How can a small protein grip a surface where charged and oily groups sit side by side? This site on adenosylmethionine decarboxylase from Rhodobacterales spans a helix, a strand and nearby loops, and a binder must cover its nonpolar parts while compensating any polar groups it takes out of water.

Target sequence: MDQFIPGTHLLIDHRGGKGMTDAALLEKVMRGAAEAAGATVLSAHFHSFPDRAGVTGVLLLAESHISVHTWPEHDYAAFDIFVCGEGTGKKAADYLARALLPDWTQIRAVQRNHFSHPVS

The starting design, a helical minibinder of 83 residues: NEEYEQLERLLDRIERILERAEREGESGFEEILREAEKVPNDQARWIAFAIAGEAAEGDKELAWRKLRRARSRLAELRREAAQ

Predicted structure:
Amino acid sequence: MDQFIPGTHLLIDHRGGKGMTDAALLEKVMRGAAEAAGATVLSAHFHSFPDRAGVTGVLLLAESHISVHTWPEHDYAAFDIFVCGEGTGKKAADYLARALLPDWTQIRAVQRNHFSHPVS
Amino acid sequence: NEEYEQLERLLDRIERILERAEREGESGFEEILREAEKVPNDQARWIAFAIAGEAAEGDKELAWRKLRRARSRLAELRREAAQ
């Protein structure tokens, strides 16, 4: 049976990576990650916070999105990759890690539209 | 935990590669990546990117620091799993 599966969210934590205060670099890298996943970018919006120097941003994709929020003061960046297709999110995650070189990456995957079935 | 043991062994191999590469005037970049690809664990690949990337850019001090940070994080995770 073909259930509608919109995609998997990858919740990605970077510790010690590059680009946490650089919105332009983050946009460039996140566009590369989208391309690695085979996604089409529709638009991008990024904002830099002058007080703490962090960045928040989003790429709107034809089928989903990629987002980032950084906390330079905690040496931490959170990425959210929501893409469809088996294995495509991992390609984007690999691109981010290769481009930003975090000391450690943690990923949690959440499948959307997944429900437990009752036991008969 | 087998995943943690696989990562620990990879870090040991990366350390040996960095030591040999330093003696031979090389970065060790390709060898580190090849070793990480042998481990069926995405974290292995990401650790390798971080260390090998700095080594390839010639920043040996930062490559070693990232190795030490990965070991420290792994040790923390293993202690938490033992509780």
């Amino acid at each position: 049976m073909d259930q509608f599966i919109p995609g998997t969210h990858l919740l990605i934590d970077h510790r010690g990576g590059k680009g946490m205060t650089d919105a332009a670099l983050l946009e460039k890298v996140m566009r590369g990650a989208a391309e690695a996943a085979g996604a089409t970018v529709l638009s991008a919006h990024f904002h830099s916070f002058p007080d703490r120097a962090g960045v928040t941003g989003v790429l709107l994709l034809a089928e989903s999105h990629i987002s980032v929020h950084t906390w330079p003061e905690h040496d931490y960046a959170a990425f959210d990759i929501f893409v469809c297709g088996e294995g495509t999110g991992k390609k984007a995650a690999d691109y981010l890690a290769r481009a930003l070189l975090p000391d450690w990456t943690q990923i949690r995957a959440v499948q959307r539209n997944h429900f437990s079935h009752p036991v008969s | 935990n087998e995943e943690y043991e696989q990562l620990e062994r990879l870090l040991d191999r990366i350390e040996r590669i960095l030591e040999r590469a330093e003696r031979e005037g090389e970065s060790g970049f390709e060898e580190i990546l090849r070793e990480a690809e042998k481990v069926p664990n995405d974290q292995a690949r990401w650790i390798a990117f971080a260390i090998a990337g700095e080594a390839a850019e010639g920043d040996k001090e930062l490559a070693w620091r990232k190795l030490r940070r990965a070991r420290s994080r792994l040790a923390e995770l293993r202690r938490e799993a033992a509780q």

All structures and outcomes here are computed rather than measured, so read every effect on binding as a prediction. Each mutant is made from and compared with the baseline, the best design so far.

What does A50I do in the binder's third helix, where alanine grazes target loop residues L101 and P102? It is predicted to destabilize the complex greatly. No reliable pose emerges, but a branched side chain may be too bulky so close to the loop.

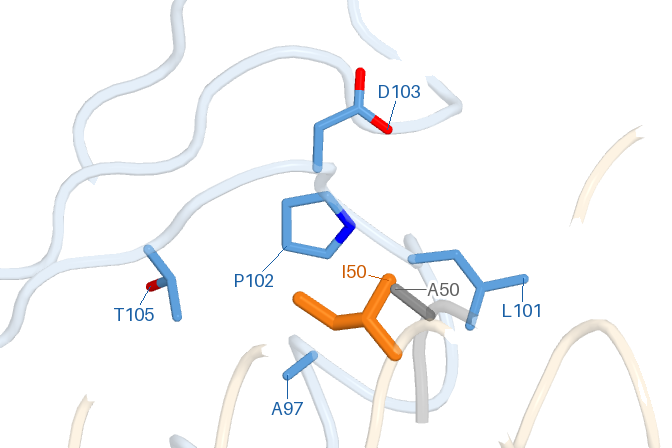
A50I near target A97, L101, P102, D103 and T105, with the old side chain gray, the new one orange and target residues blue. Throughout, dashed lines are the polar contacts of just the one model drawn; the description keeps to bonds found in a majority of the models.

Binder W46, also in the third helix, hydrogen-bonds to target D94 and lies against A97, T105 and I107. How does W46N fare? It comes out far behind in the prediction. Its placement is uncertain, though small, polar asparagine probably cannot cover this largely nonpolar patch between helix and strand.

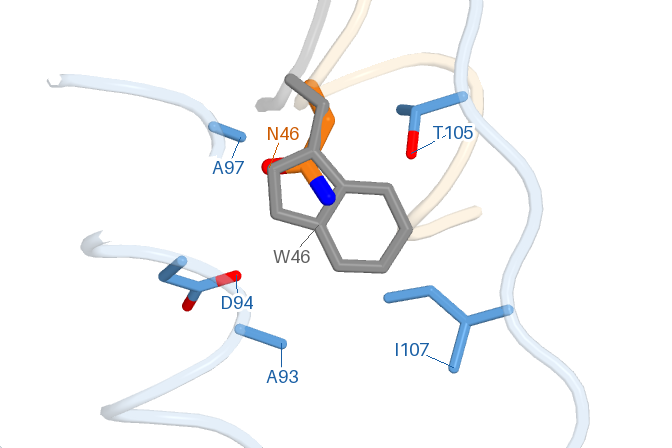
W46N with target A93, D94, A97, T105 and I107.

In the binder's fourth helix, K66 hydrogen-bonds to the backbone of target L101 and touches D103. What follows from K66R? The mutant is predicted to bind worse and has no dependable pose. Arginine keeps the charge, which suggests that the shape of lysine's tip also matters.

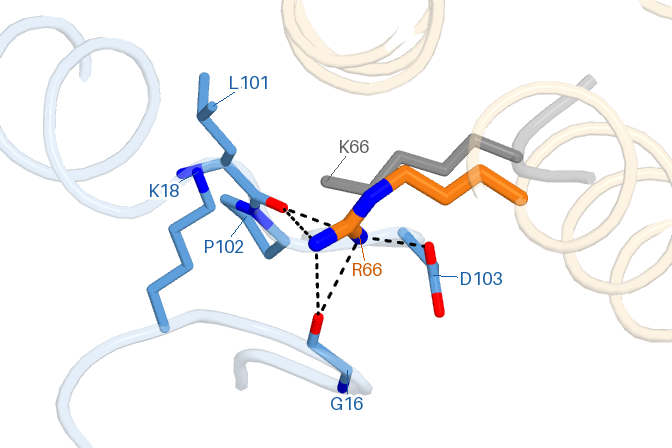
K66R with target K18, L101, P102 and D103.

Q43, in the binder's third helix, rests on target W104 and hydrogen-bonds to the T105 backbone. Does Q43N change anything? It is expected to hurt badly. The model cannot place this mutant with confidence, but an amide on a shorter stalk may fall short of the strand.

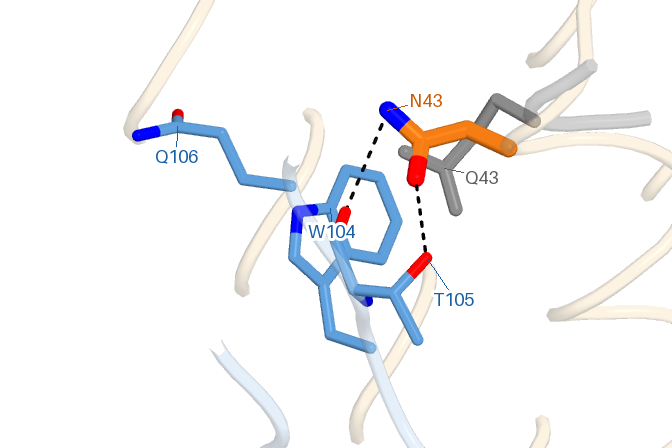
Q43N beside target W104, T105 and Q106.

What about F49L, where the binder's third helix sets a ring against target A97 and R98? The substitution is predicted to be deleterious. With no trustworthy pose to inspect, one can only suppose that leucine replaces the ring's packing poorly in this baseline.

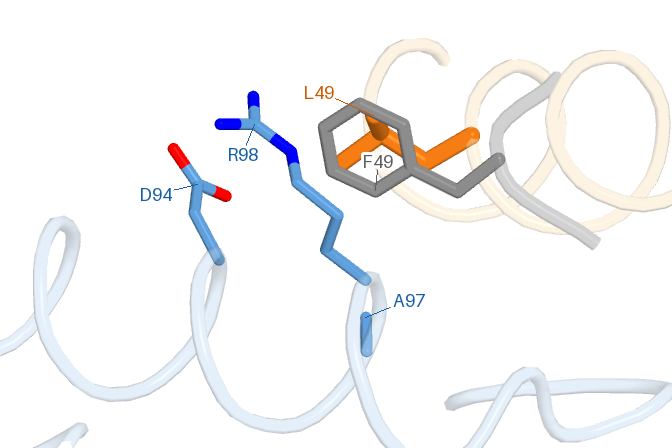
F49L facing target D94, A97 and R98.

How does the binder respond when Q43M replaces the glutamine that meets target W104 and the T105 backbone? This mutant comes out behind in the prediction. Methionine still touches W104 but loses the hydrogen bond, a likely cause. Elsewhere, amid some shifts in packing, binder R45 loses its salt bridge to target D94, and binder R73 approaches the like-charged target R15.

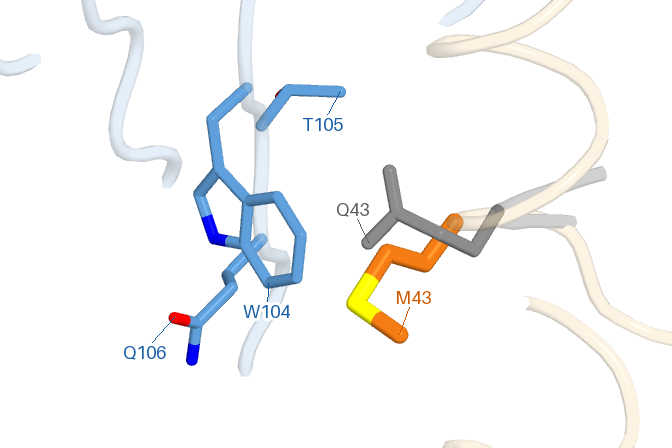
Q43M beside target W104, T105 and Q106.

E57, in the binder's third helix, forms a salt bridge with target loop residue K18. What is the effect of E57I? It is predicted to be roughly neutral, and the starting design remains the baseline. Isoleucine only brushes K18, and packing shifts a little elsewhere. Perhaps the bridge is worth little because water competes for both charges.

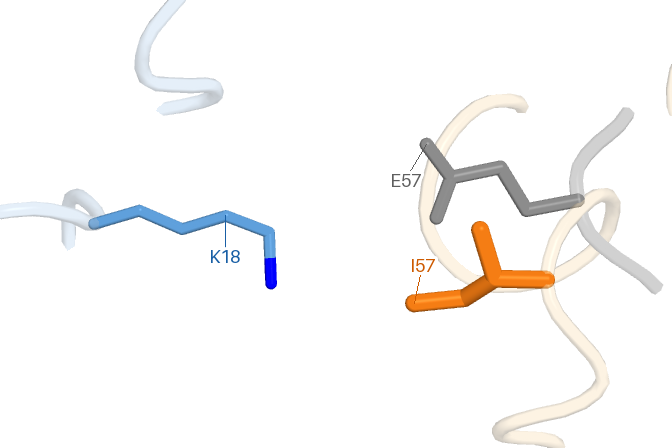
E57I next to target K18.

What happens with W46L, which replaces the binder tryptophan that bonds to target D94 and covers A97, T105 and I107? The mutant is predicted to bind far better and becomes the baseline. Leucine gives up the hydrogen bond but nestles among target A93, D94, A97, T105 and I107, suggesting that a compact nonpolar group fits between helix and strand better than a broad ring. Binder L7, L33 and D42 also gain packing against target W104, R98 and K90, respectively, while binder Q43, F49 and K66 each shed some.

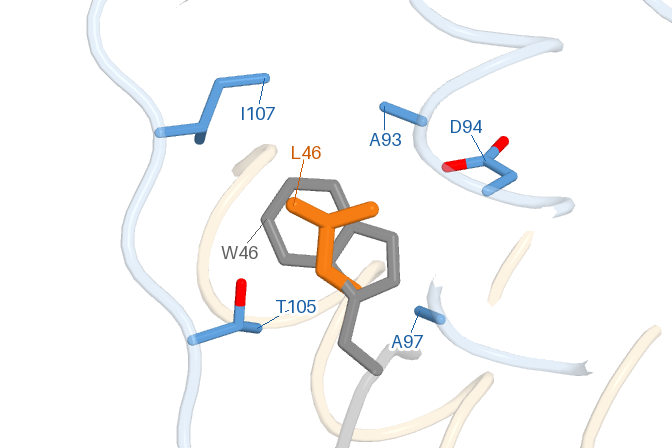
W46L with target A93, D94, A97, T105 and I107.

Binder I47, next along the third helix, leans on target W104. Where does I47Q leave the design? It is expected to hurt. Glutamine keeps the W104 contact and adds hydrogen bonds to the backbone of target D103 and T105, but binder L46 loses touch with target A97. The new bonds may not repay the cost of stripping water from an amide.

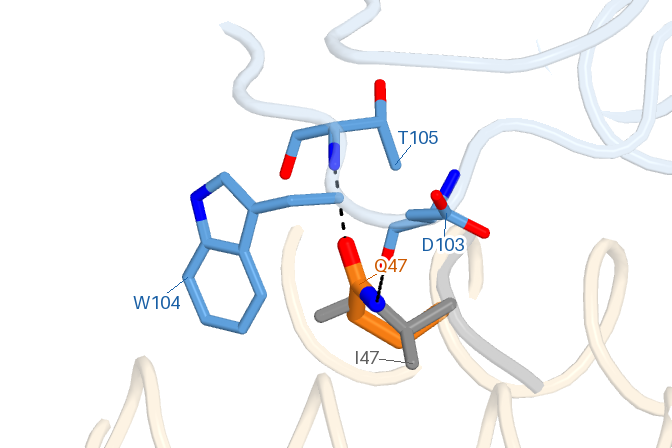
I47Q alongside target D103, W104 and T105.

In the current baseline, binder K66 touches target L101, hydrogen-bonds to its backbone and forms a salt bridge with D103. How does K66H compare? It is predicted to be strongly deleterious, with no well-defined pose. Histidine is shorter and mostly uncharged, so it probably cannot reproduce either polar interaction.

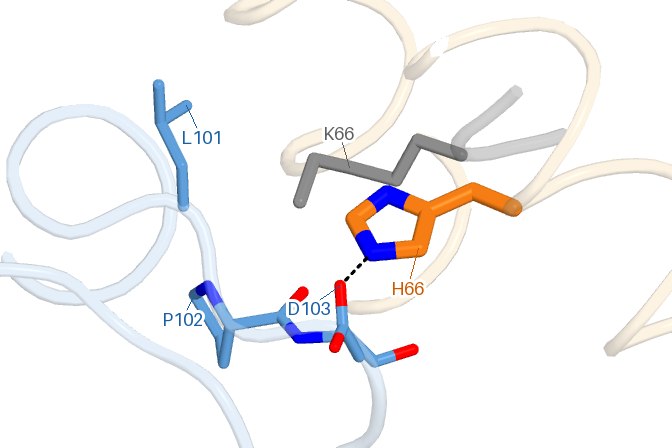
K66H near target L101, P102 and D103.

And K66I, which swaps the same binder lysine, paired with target L101 and D103, for a branched hydrocarbon? The prediction puts it far behind. Its contacts are uncertain, but isoleucine offers neither a charge nor a side-chain hydrogen bond donor, which likely accounts for the result.

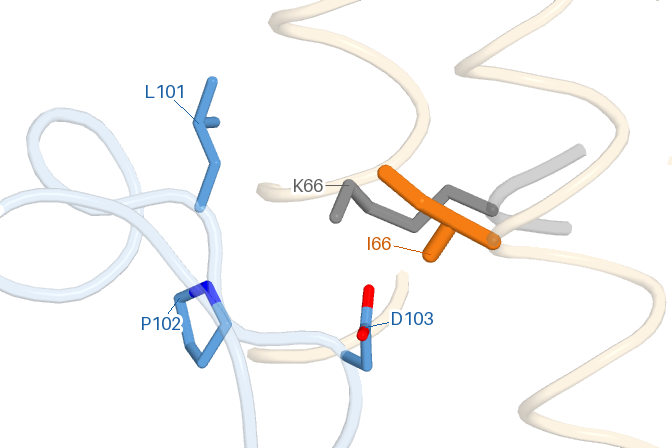
K66I near target L101, P102 and D103.

What if K66Y puts tyrosine where the binder's lysine meets the target's L101 backbone and D103 carboxylate? Much worse binding is predicted, again without a convincing pose. Tyrosine can donate a hydrogen bond, but its rigid, neutral ring may be unable to deliver it to the same spot.

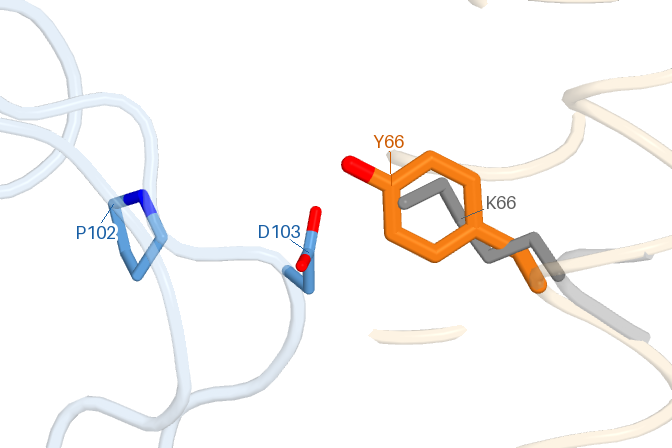
K66Y near target P102 and D103, with the old binder laid onto the new pose.

Binder Q43 now lies against target Q106 while still bonding to the T105 backbone. What does Q43V bring? It is predicted to destabilize the complex severely. The bound arrangement is unresolved, although valine's short, nonpolar side chain cannot make that bond, a plausible reason.

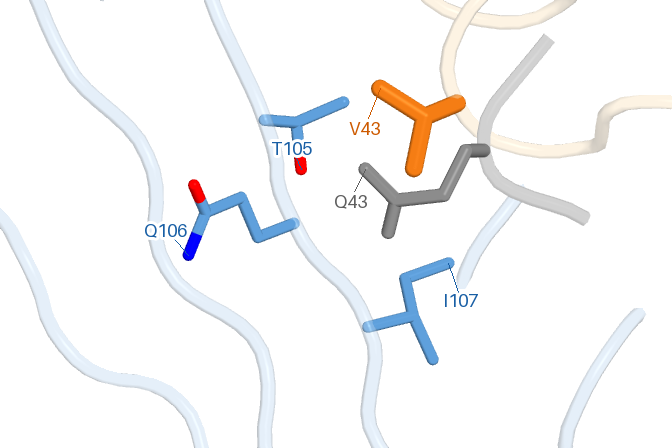
Q43V beside target T105, Q106 and I107.

With leucine at binder position 46, binder F49 contacts target D94 and R98. How does F49L fare here? It comes out ahead in the prediction and joins W46L in the baseline. Leucine touches the same target residues, so contacts alone do not explain the gain. Positions 46 and 49 are about a helical turn apart, and the opposite outcome beside W46 suggests that one alters the fit of the other.

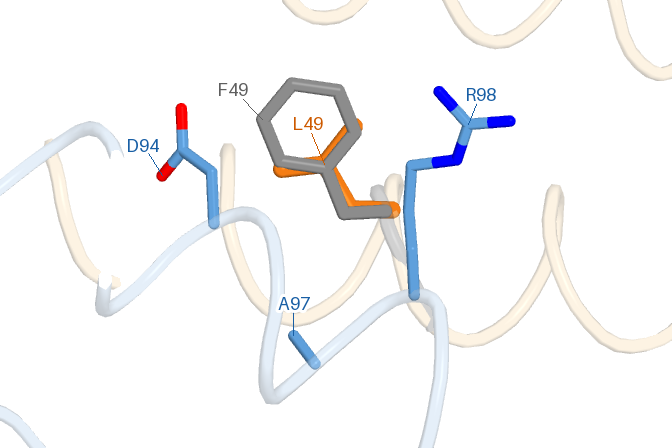
F49L facing target D94, A97 and R98.

What comes of Q43F, an aromatic ring in place of the binder amide that meets target T105 and Q106? This mutant is predicted to bind far worse. Phenylalanine lies against target W104 and Q106, but the backbone hydrogen bond disappears, and binder L46 loses contact with target A97 and T105. The added bulk may disturb the seating of the helix.

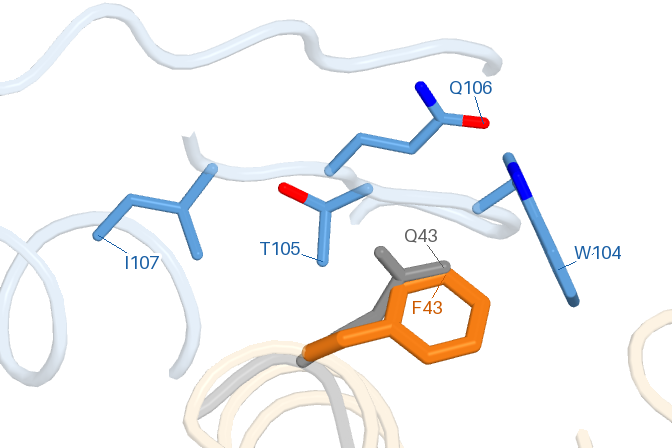
Q43F beside target W104, T105, Q106 and I107.

L33, in the binder's second helix, rests against target R98. What does L33E do? It is predicted to be beneficial and is carried into the baseline. Glutamate forms a salt bridge with R98, and an opposite charge probably suits this arginine better than nonpolar contact alone.

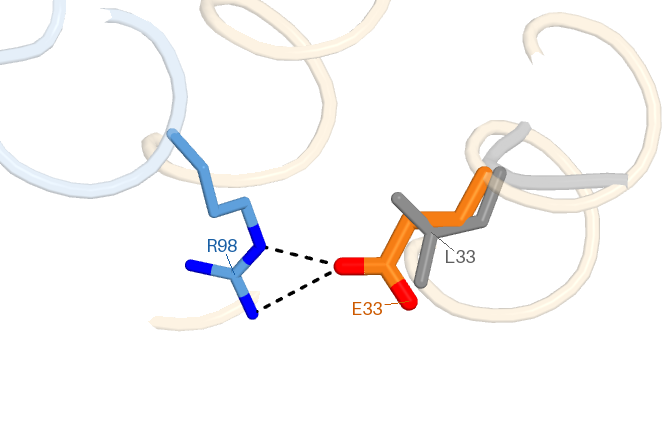
L33E next to target R98.

The best design overall combines L33E, W46L and F49L. It is predicted to bind far better than the start, and its interface is modeled with confidence.

Its sequence: NEEYEQLERLLDRIERILERAEREGESGFEEIEREAEKVPNDQARLIALAIAGEAAEGDKELAWRKLRRARSRLAELRREAAQ

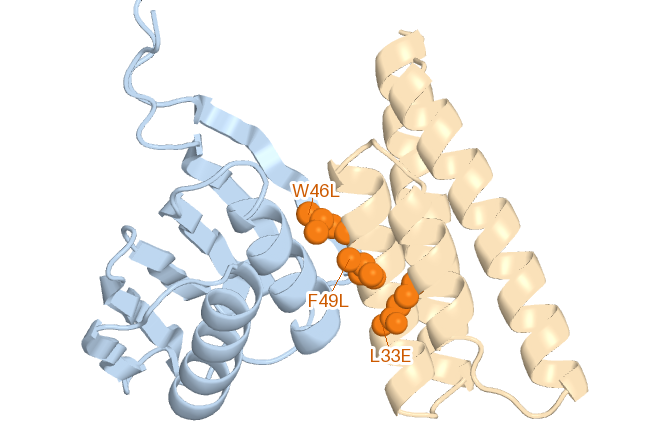
The whole final complex, with the target pale blue, the binder pale orange and side chains that differ from the start as orange spheres.

What, then, does this target want from a binder? The predictions favor a compact nonpolar center: leucine at binder position 46, between the target's helix and strand, and leucine at 49 once L46 is present. Beside them, they favor a small alanine at 50 against the target's loop and isoleucine at 47 on target W104, which binder L7, A70, R73 and L77 also surround.

Around that center, the predictions favor well-placed polar groups on the binder: glutamine at 43 for the target's T105 backbone, lysine at 66 for its L101 backbone and D103, and glutamate at 33 for its R98. Binder D42, R45 and R69 pair with target K90, D94 and D103, respectively, though no mutant tests them, while the salt bridge from binder E57 appears dispensable. The changes to avoid, as modeled, are branched bulk at 50, an amide at 46 or 47, and replacing Q43 or K66, even with their closest chemical relatives.